# Side-chain swaps in a nanobody against FlbT

The target was the flagellar biosynthesis repressor FlbT from an unclassified Devosia: MTLRITLKPREQIYIGSARVSVDSESQTRINIDGELPVVREKDYLAADKAITTARKLYLVLQRAYLNNDFDSLSDEYFRLVGMMISTQPAAHTYITAINGKLAEQKLYAALREARTLVQFDEGLVSSGEEAPQWEGF

The starting binder was a 118-residue nanobody: QVQLVETGGGLVQAGGSLRLSCATSGFSRRVLMMGWYRQAPGKERELVASIIVGIFPNYADSVKGRFTISRDNAKNTISLEMNSLKPDDTAVYYCNIQSYGRGGGDNWGQGTQVTVSS

Predicted complex (target, then binder):
Amino acid sequence: MTLRITLKPREQIYIGSARVSVDSESQTRINIDGELPVVREKDYLAADKAITTARKLYLVLQRAYLNNDFDSLSDEYFRLVGMMISTQPAAHTYITAINGKLAEQKLYAALREARTLVQFDEGLVSSGEEAPQWEGF
Amino acid sequence: QVQLVETGGGLVQAGGSLRLSCATSGFSRRVLMMGWYRQAPGKERELVASIIVGIFPNYADSVKGRFTISRDNAKNTISLEMNSLKPDDTAVYYCNIQSYGRGGGDNWGQGTQVTVSS
Repeated sequence: MTLRITLKPREQIYIGSARVSVDSESQTRINIDGELPVVREKDYLAADKAITTARKLYLVLQRAYLNNDFDSLSDEYFRLVGMMISTQPAAHTYITAINGKLAEQKLYAALREARTLVQFDEGLVSSGEEAPQWEGF
Repeated sequence: QVQLVETGGGLVQAGGSLRLSCATSGFSRRVLMMGWYRQAPGKERELVASIIVGIFPNYADSVKGRFTISRDNAKNTISLEMNSLKPDDTAVYYCNIQSYGRGGGDNWGQGTQVTVSS
């Protein structure tokens, strides 16, 4: 499978454990052949920006996706889910969506559902509404 | 080889009680969610009760205070205790488990009929 990506000048992209940056003043096009996980810069959450429970849930799923290993992070995931729902019961719907994707073994889709949880938690979407276009962390 | 087998359905008078059980096998310990759904004739399958691991159970508004979902990990069973049954509770009840990892996925039992007479 080939993933075609257009990168802005100096944009970073994360492939597995690697960080790739464009060393160019101009737009760069790359093709990625393979099965490695890919996260664009706007979708990448740095650990020091994961200060809310919702963002910590996103970070756990980001790590699980990039390392293709949810099992090693599952205890932390369940702990954060408990905290999230105890403080924000309306998050139940978003957690249910994330769990559905995890059950299908679709880690990238689970990460996308976690992005919607973050938008909800940060007041960018009301419960039950469609999420707005994502502009990055 | 994940298997879910429901038992405990049957005919009961309005106001009566039933306890449904779901025997589970072949699952890893990595359960994400479990629940009971029901489907009445001519209607869509609807959530009755669910447990997300680490969270208090969630119930449909129509059954709150009357139904209780529980899990017995030692016996690998999920139960639904149904009290104060109404004719509107008549349906086929399905057990559901979602889990991750090898042997995971979205798994359903065959269903058990519950009929509540007036």

The site was largely helical. The binder's Leu32 and Tyr100 met a patch around the target's Phe78, its CDR2 loop reached the target's Val81, Ile85 and His92, and its Arg30 formed a salt bridge with the target's Asp71. Residues are numbered sequentially, not by an antibody scheme.

All structures and outcomes here came from computer prediction, not from an assay. Each variant was made from, and compared with, the best design so far, called the parent.

## M33Q and N58G

With M33Q and N58G, the binder was predicted to far outperform the parent. In CDR1, Met33 had simply rested against the target's Thr96, whereas Gln33 also hydrogen-bonded to that residue's backbone and to the target's Asn99. In CDR2, Gly58 replaced Asn58's packing against the target's His92 with a backbone hydrogen bond. The new polar bonds probably helped, though neither swap was tested alone. Both were carried forward.

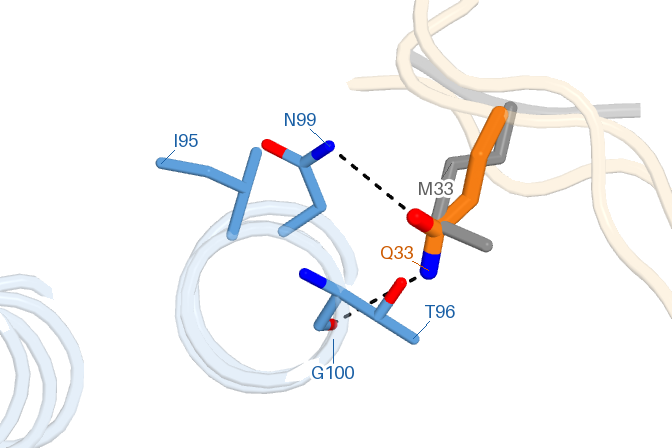
M33Q beside the target's Thr96 and Asn99, with the old side chain gray, the new one orange and target residues blue. In every panel, a dashed line is a polar contact in that particular model; the text counts only contacts that most of the models share.

## R30K and Q98Y

With R30K and Q98Y in place, predicted binding was about the same as the parent's. Lys30 kept the positive charge and the salt bridge to the target's Asp71. In CDR3, Tyr98 extended Gln98's contact with the target's Ala103 to its Asn99 and Gly100, but the binder's Gly58 lost its hydrogen bond. Neither swap was kept.

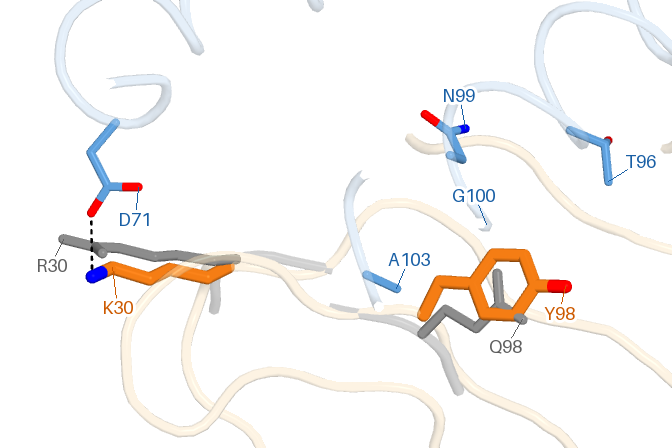
R30K and Q98Y with the target's Asp71, Asn99, Gly100 and Ala103.

## S99Y and Y100D

Modelled binding after S99Y and Y100D was far worse than the parent's, and no reliable pose emerged. The binder's Ser99 had only grazed the target, but its Tyr100 had lain against the target's Phe70, Asp71, Ser74 and Phe78, hydrogen-bonding to Ser74. Aspartate removed that ring and may have been repelled by Asp71, although the bulk of Tyr99 could also have interfered.

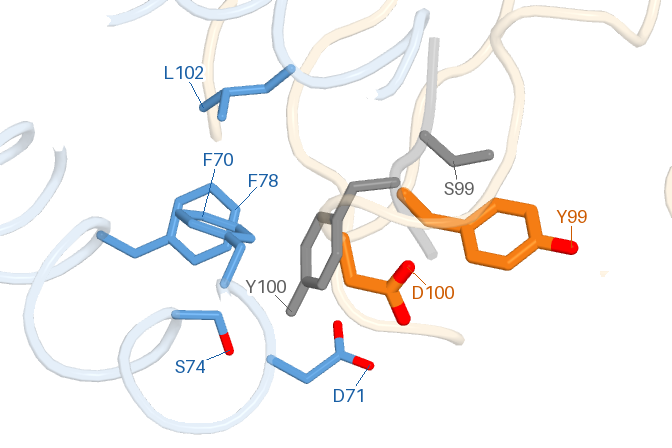
S99Y and Y100D near the target's Phe70, Asp71, Ser74 and Phe78.

## F56Y and G58D

The variant carrying F56Y and G58D was predicted to underperform the parent. The binder's Phe56 had touched the target's Gly82 and Ile85 and bonded through its backbone to His92, whereas Tyr56 made no lasting contact. The binder's Asp58 touched that histidine without Gly58's hydrogen bond. Either added polar group may have unsettled CDR2.

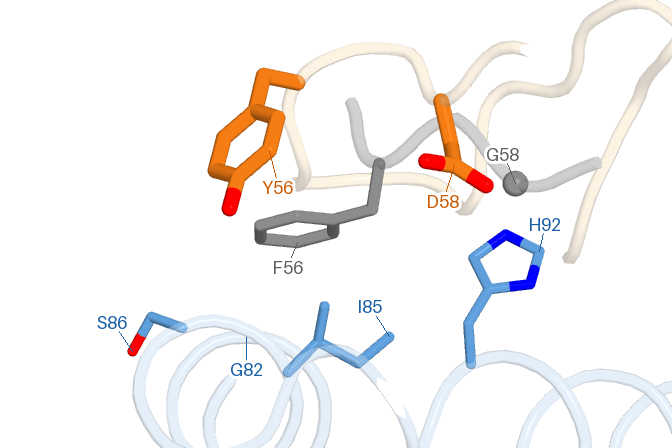
F56Y and G58D beside the target's Gly82, Ile85 and His92.

## L32S

With L32S in place, computed binding was weaker than the parent's. Leu32 had nestled among the target's Phe78, Asn99, Leu102 and Ala103, while serine reached only the first two. The binder's Tyr100 also lost its hydrogen bond. A small polar side chain probably left this largely hydrophobic hollow underfilled.

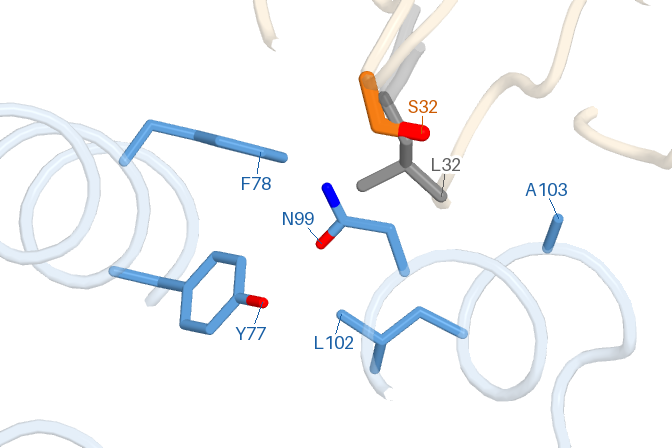
L32S among the target's Phe78, Asn99, Leu102 and Ala103.

## L32V and G101N

Predicted binding after L32V and G101N was far worse than the parent's, and the binder could not be placed with confidence. Valine is hydrophobic but has less reach than leucine. Asparagine may also have constrained CDR3, where Gly101 had made a backbone hydrogen bond to the target's Gln105.

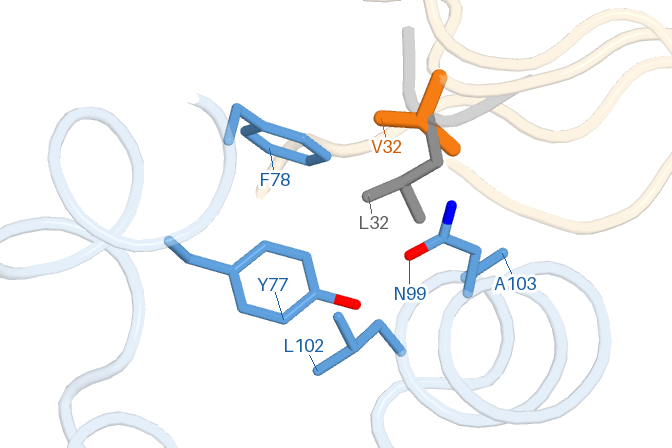
L32V near the target's Tyr77, Phe78 and Leu102.

## L32F and Y100G

With L32F and Y100G, the binder was expected to fall far short of the parent, and its position was uncertain. Phenylalanine may have crowded the hollow that held Leu32, while glycine removed the ring that had met the target's Phe70 and Phe78. The two effects could not be separated.

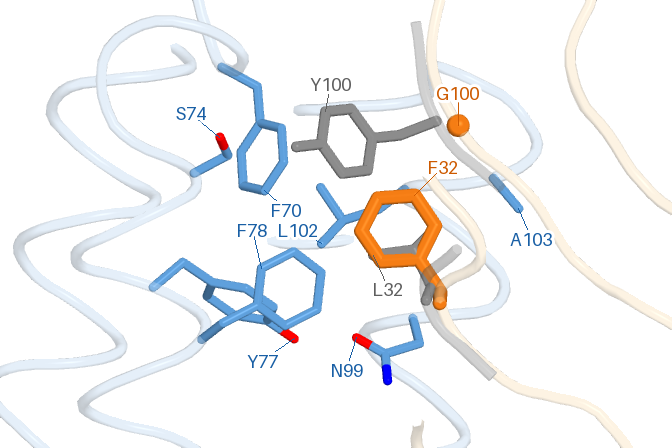
L32F and Y100G near the target's Phe70, Phe78 and Leu102.

## R30V and S99E

With R30V and S99E in place, modelled binding was weaker than the parent's. Val30 touched the target's Ser74 and Phe78 but could not replace the salt bridge to Asp71, a plausible cost. The binder's Tyr100 shifted away from those two residues, while its Glu99, like the serine before it, only brushed the target's Ala103.

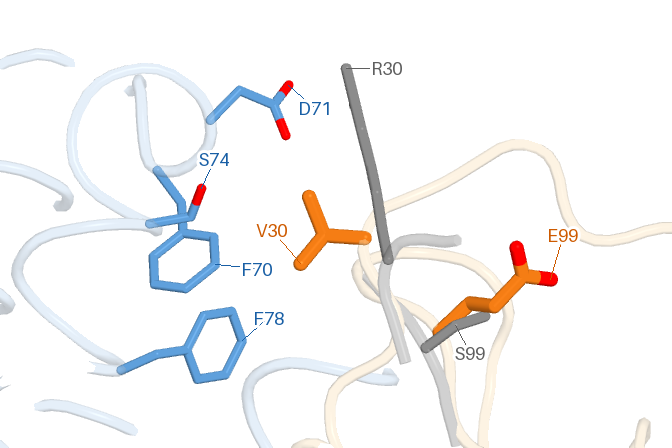
R30V and S99E with the target's Asp71, Ser74 and Phe78.

## Y100R

Predicted binding after Y100R was far worse than the parent's, with no dependable pose. Although the target's Asp71 offered an opposite charge nearby, arginine did not substitute for tyrosine. This lone swap suggested that packing a ring beside the target's Phe70 mattered more than pairing charges.

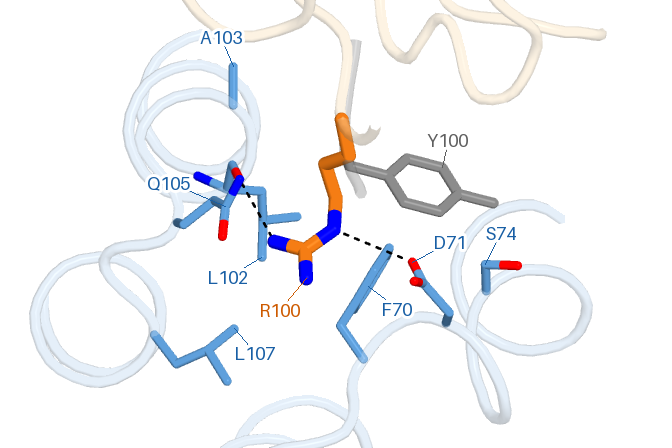
Y100R near the target's Phe70, Asp71 and Ser74.

## Y100F and G104I

The variant carrying Y100F and G104I was predicted to outperform the parent. Lacking the hydroxyl, Phe100 gave up the hydrogen bond to the target's Ser74, stayed against Phe70, and reached Leu102, Gln105 and Leu107. The binder's Arg30 switched its salt bridge to the target's Asp75, and its Gln33 lost the bond to the target's Asn99.

The binder's Gly104 had skimmed the target, and Ile104 made no stable contact. The ring's more hydrophobic setting was thus the likelier explanation, though an indirect effect of isoleucine remained possible. Both swaps entered the parent.

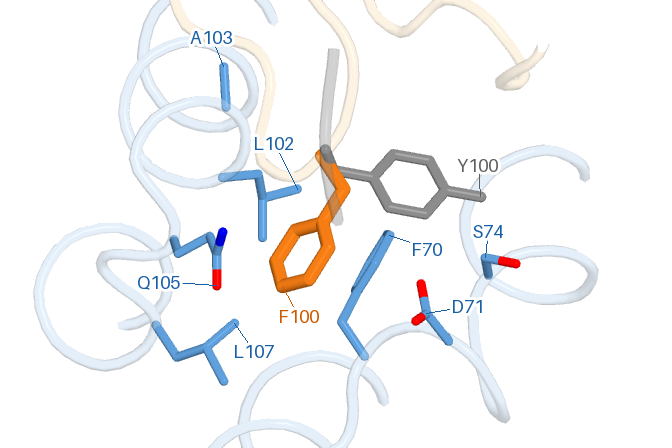
Y100F among the target's Phe70, Leu102, Gln105 and Leu107.

## P57D

With P57D in place, computed binding was weaker than the parent's. The binder's Pro57 had scarcely met the target's His92, and aspartate made no persistent contact. The binder's Leu32 also lost contact with the target's Tyr77. Proline restricts the backbone, so its role may have been to shape CDR2.

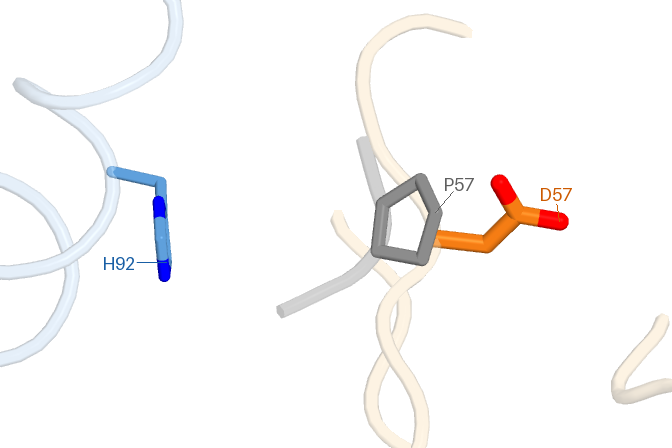
P57D beside the target's His92.

## G103M

Modelled binding after G103M was on par with the parent's. The binder's Gly103 had lightly touched the target's Ala103, and methionine added only a glancing contact with the target's Glu104. The longer side chain apparently found little to bury, and it was not kept.

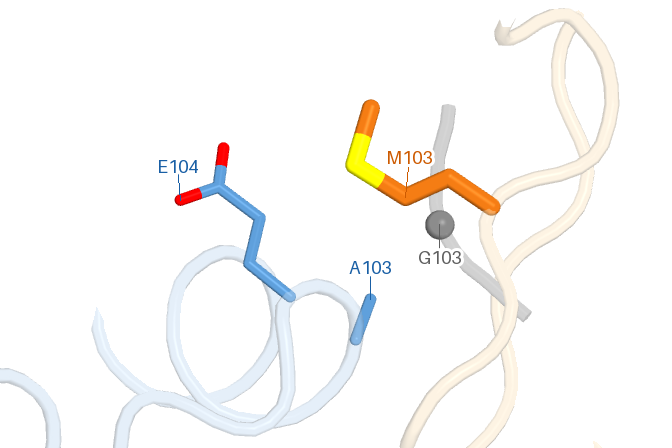
G103M beside the target's Ala103 and Glu104.

## R29P

With R29P, the binder was predicted to perform like the parent. In CDR1, Arg29 had made only marginal contact with the target's Asp71, so proline, which held no contact, probably had little to disrupt. The parent stayed unchanged.

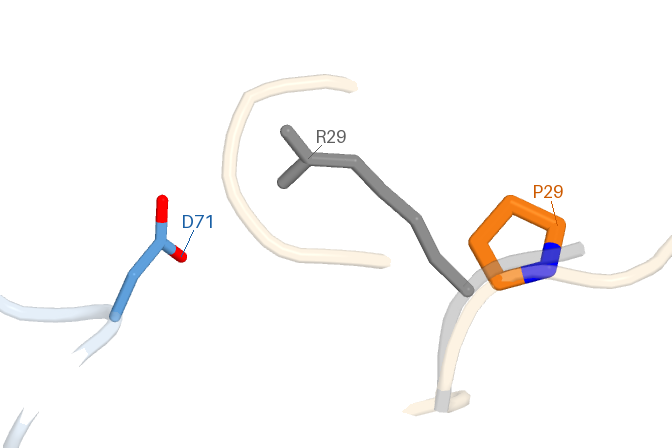
R29P near the target's Asp71.

## V53P and F100L

With V53P and F100L in place, predicted binding was far weaker than the parent's. Pro53 lost valine's contacts with the target's Phe78 and Val81. Of the target residues that the binder's Phe100 had touched, Leu100 retained only Phe70. Both new residues were nonpolar, which suggested that shape mattered too, though either could have caused the drop.

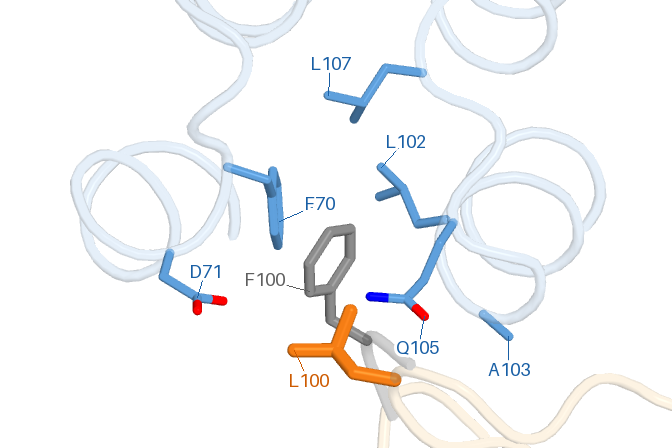
F100L near the target's Phe70, Leu102, Gln105 and Leu107.

## R30V and Q33Y

Computed binding after R30V and Q33Y was far worse than the parent's, and no trustworthy arrangement was found. Valine removed the charge that had paired with the target's Asp75. Tyrosine replaced the amide bonded to the backbone of the target's Thr96 with a ring that may have been too bulky.

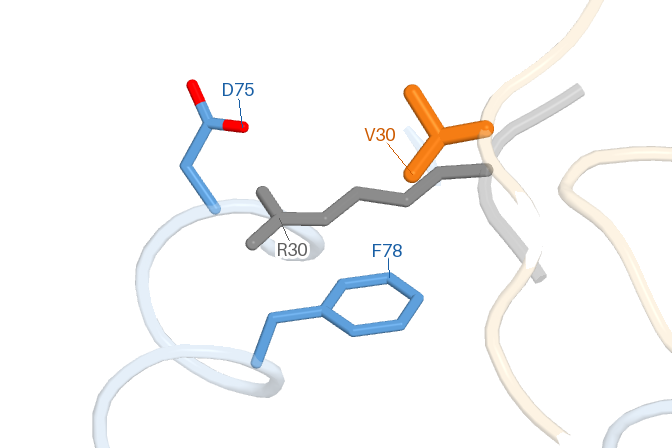
R30V, laid onto the parent's pose, near the target's Asp75 and Phe78.

## V53N

The V53N variant was predicted to outperform the parent. Valine had offered only nonpolar contact with the target's Phe78 and Val81. Asparagine stayed against Val81 and hydrogen-bonded to the backbone of Phe78, and the binder's Gln33 regained its bond to the target's Asn99. A compact amide probably suited this spot because it could both pack and satisfy a backbone polar group. The swap was kept.

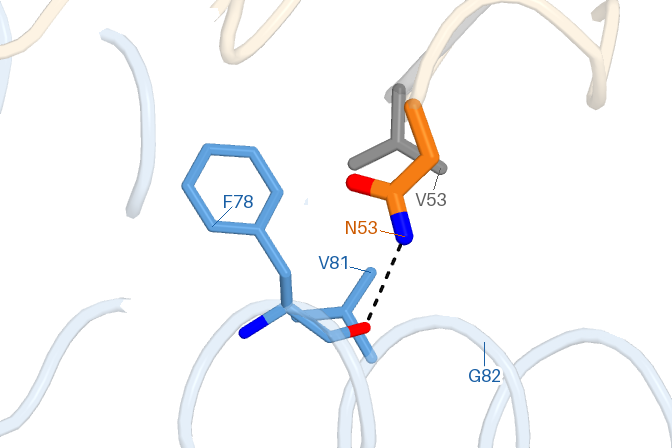
V53N beside the target's Phe78, Val81 and Gly82.

## L32P and G101L

With L32P and G101L in place, modelled binding was far weaker than the parent's. The binder's Leu32 had contacted the target's Tyr77, Phe78, Asn99 and Leu102, but proline kept only Phe78. The binder's Leu101 lost the backbone hydrogen bonds that glycine had made to the target's Leu102 and Ala103. Both losses plausibly contributed.

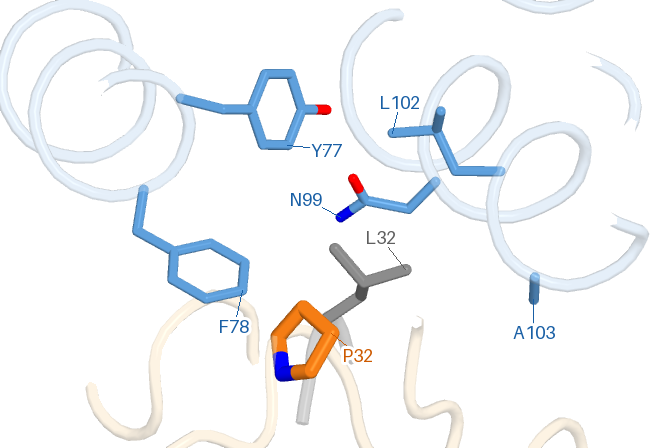
L32P among the target's Tyr77, Phe78, Asn99 and Leu102.

## The final design

The best design carried M33Q, V53N, N58G, Y100F and G104I: QVQLVETGGGLVQAGGSLRLSCATSGFSRRVLQMGWYRQAPGKERELVASIINGIFPGYADSVKGRFTISRDNAKNTISLEMNSLKPDDTAVYYCNIQSFGRGIGDNWGQGTQVTVSS

Its interface was modelled with confidence, and it was predicted to bind far better than the starting nanobody.

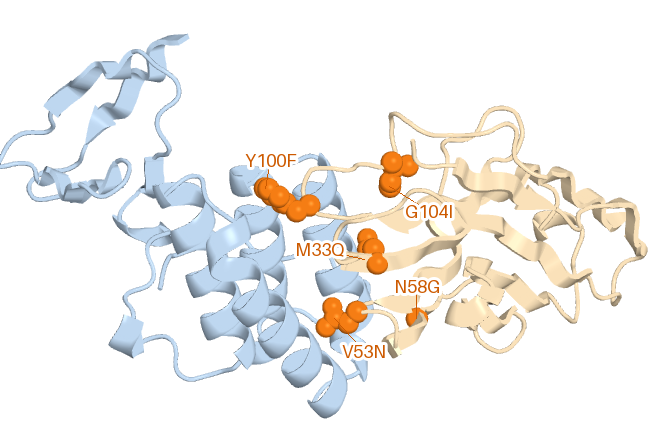
The final complex, with the target pale blue, the binder pale orange and the changed side chains as orange spheres.

## What the target wants from a binder

The predictions favored two hydrophobic anchors on the binder: leucine at 32, beside the target's Phe78 and Leu102, and an aromatic ring at 100, against the target's Phe70. Phenylalanine filled the latter position in the best design.

Around these anchors, they favored amides at binder positions 33 and 53, bonding to the target's backbone at Thr96 and Phe78, and a positive charge at 30, facing the target's Asp71 or Asp75. They also supported keeping the binder's Phe56, Pro57 and Gly58 near the target's His92, and its Gly101 against the target's backbone. Binder positions 29, 98 and 103 appeared more tolerant.

The clearest changes to avoid, each predicted to weaken binding on its own, were serine at 32, aspartate at 57 and arginine at 100. The other unfavorable swaps came in pairs, so their individual costs remained uncertain.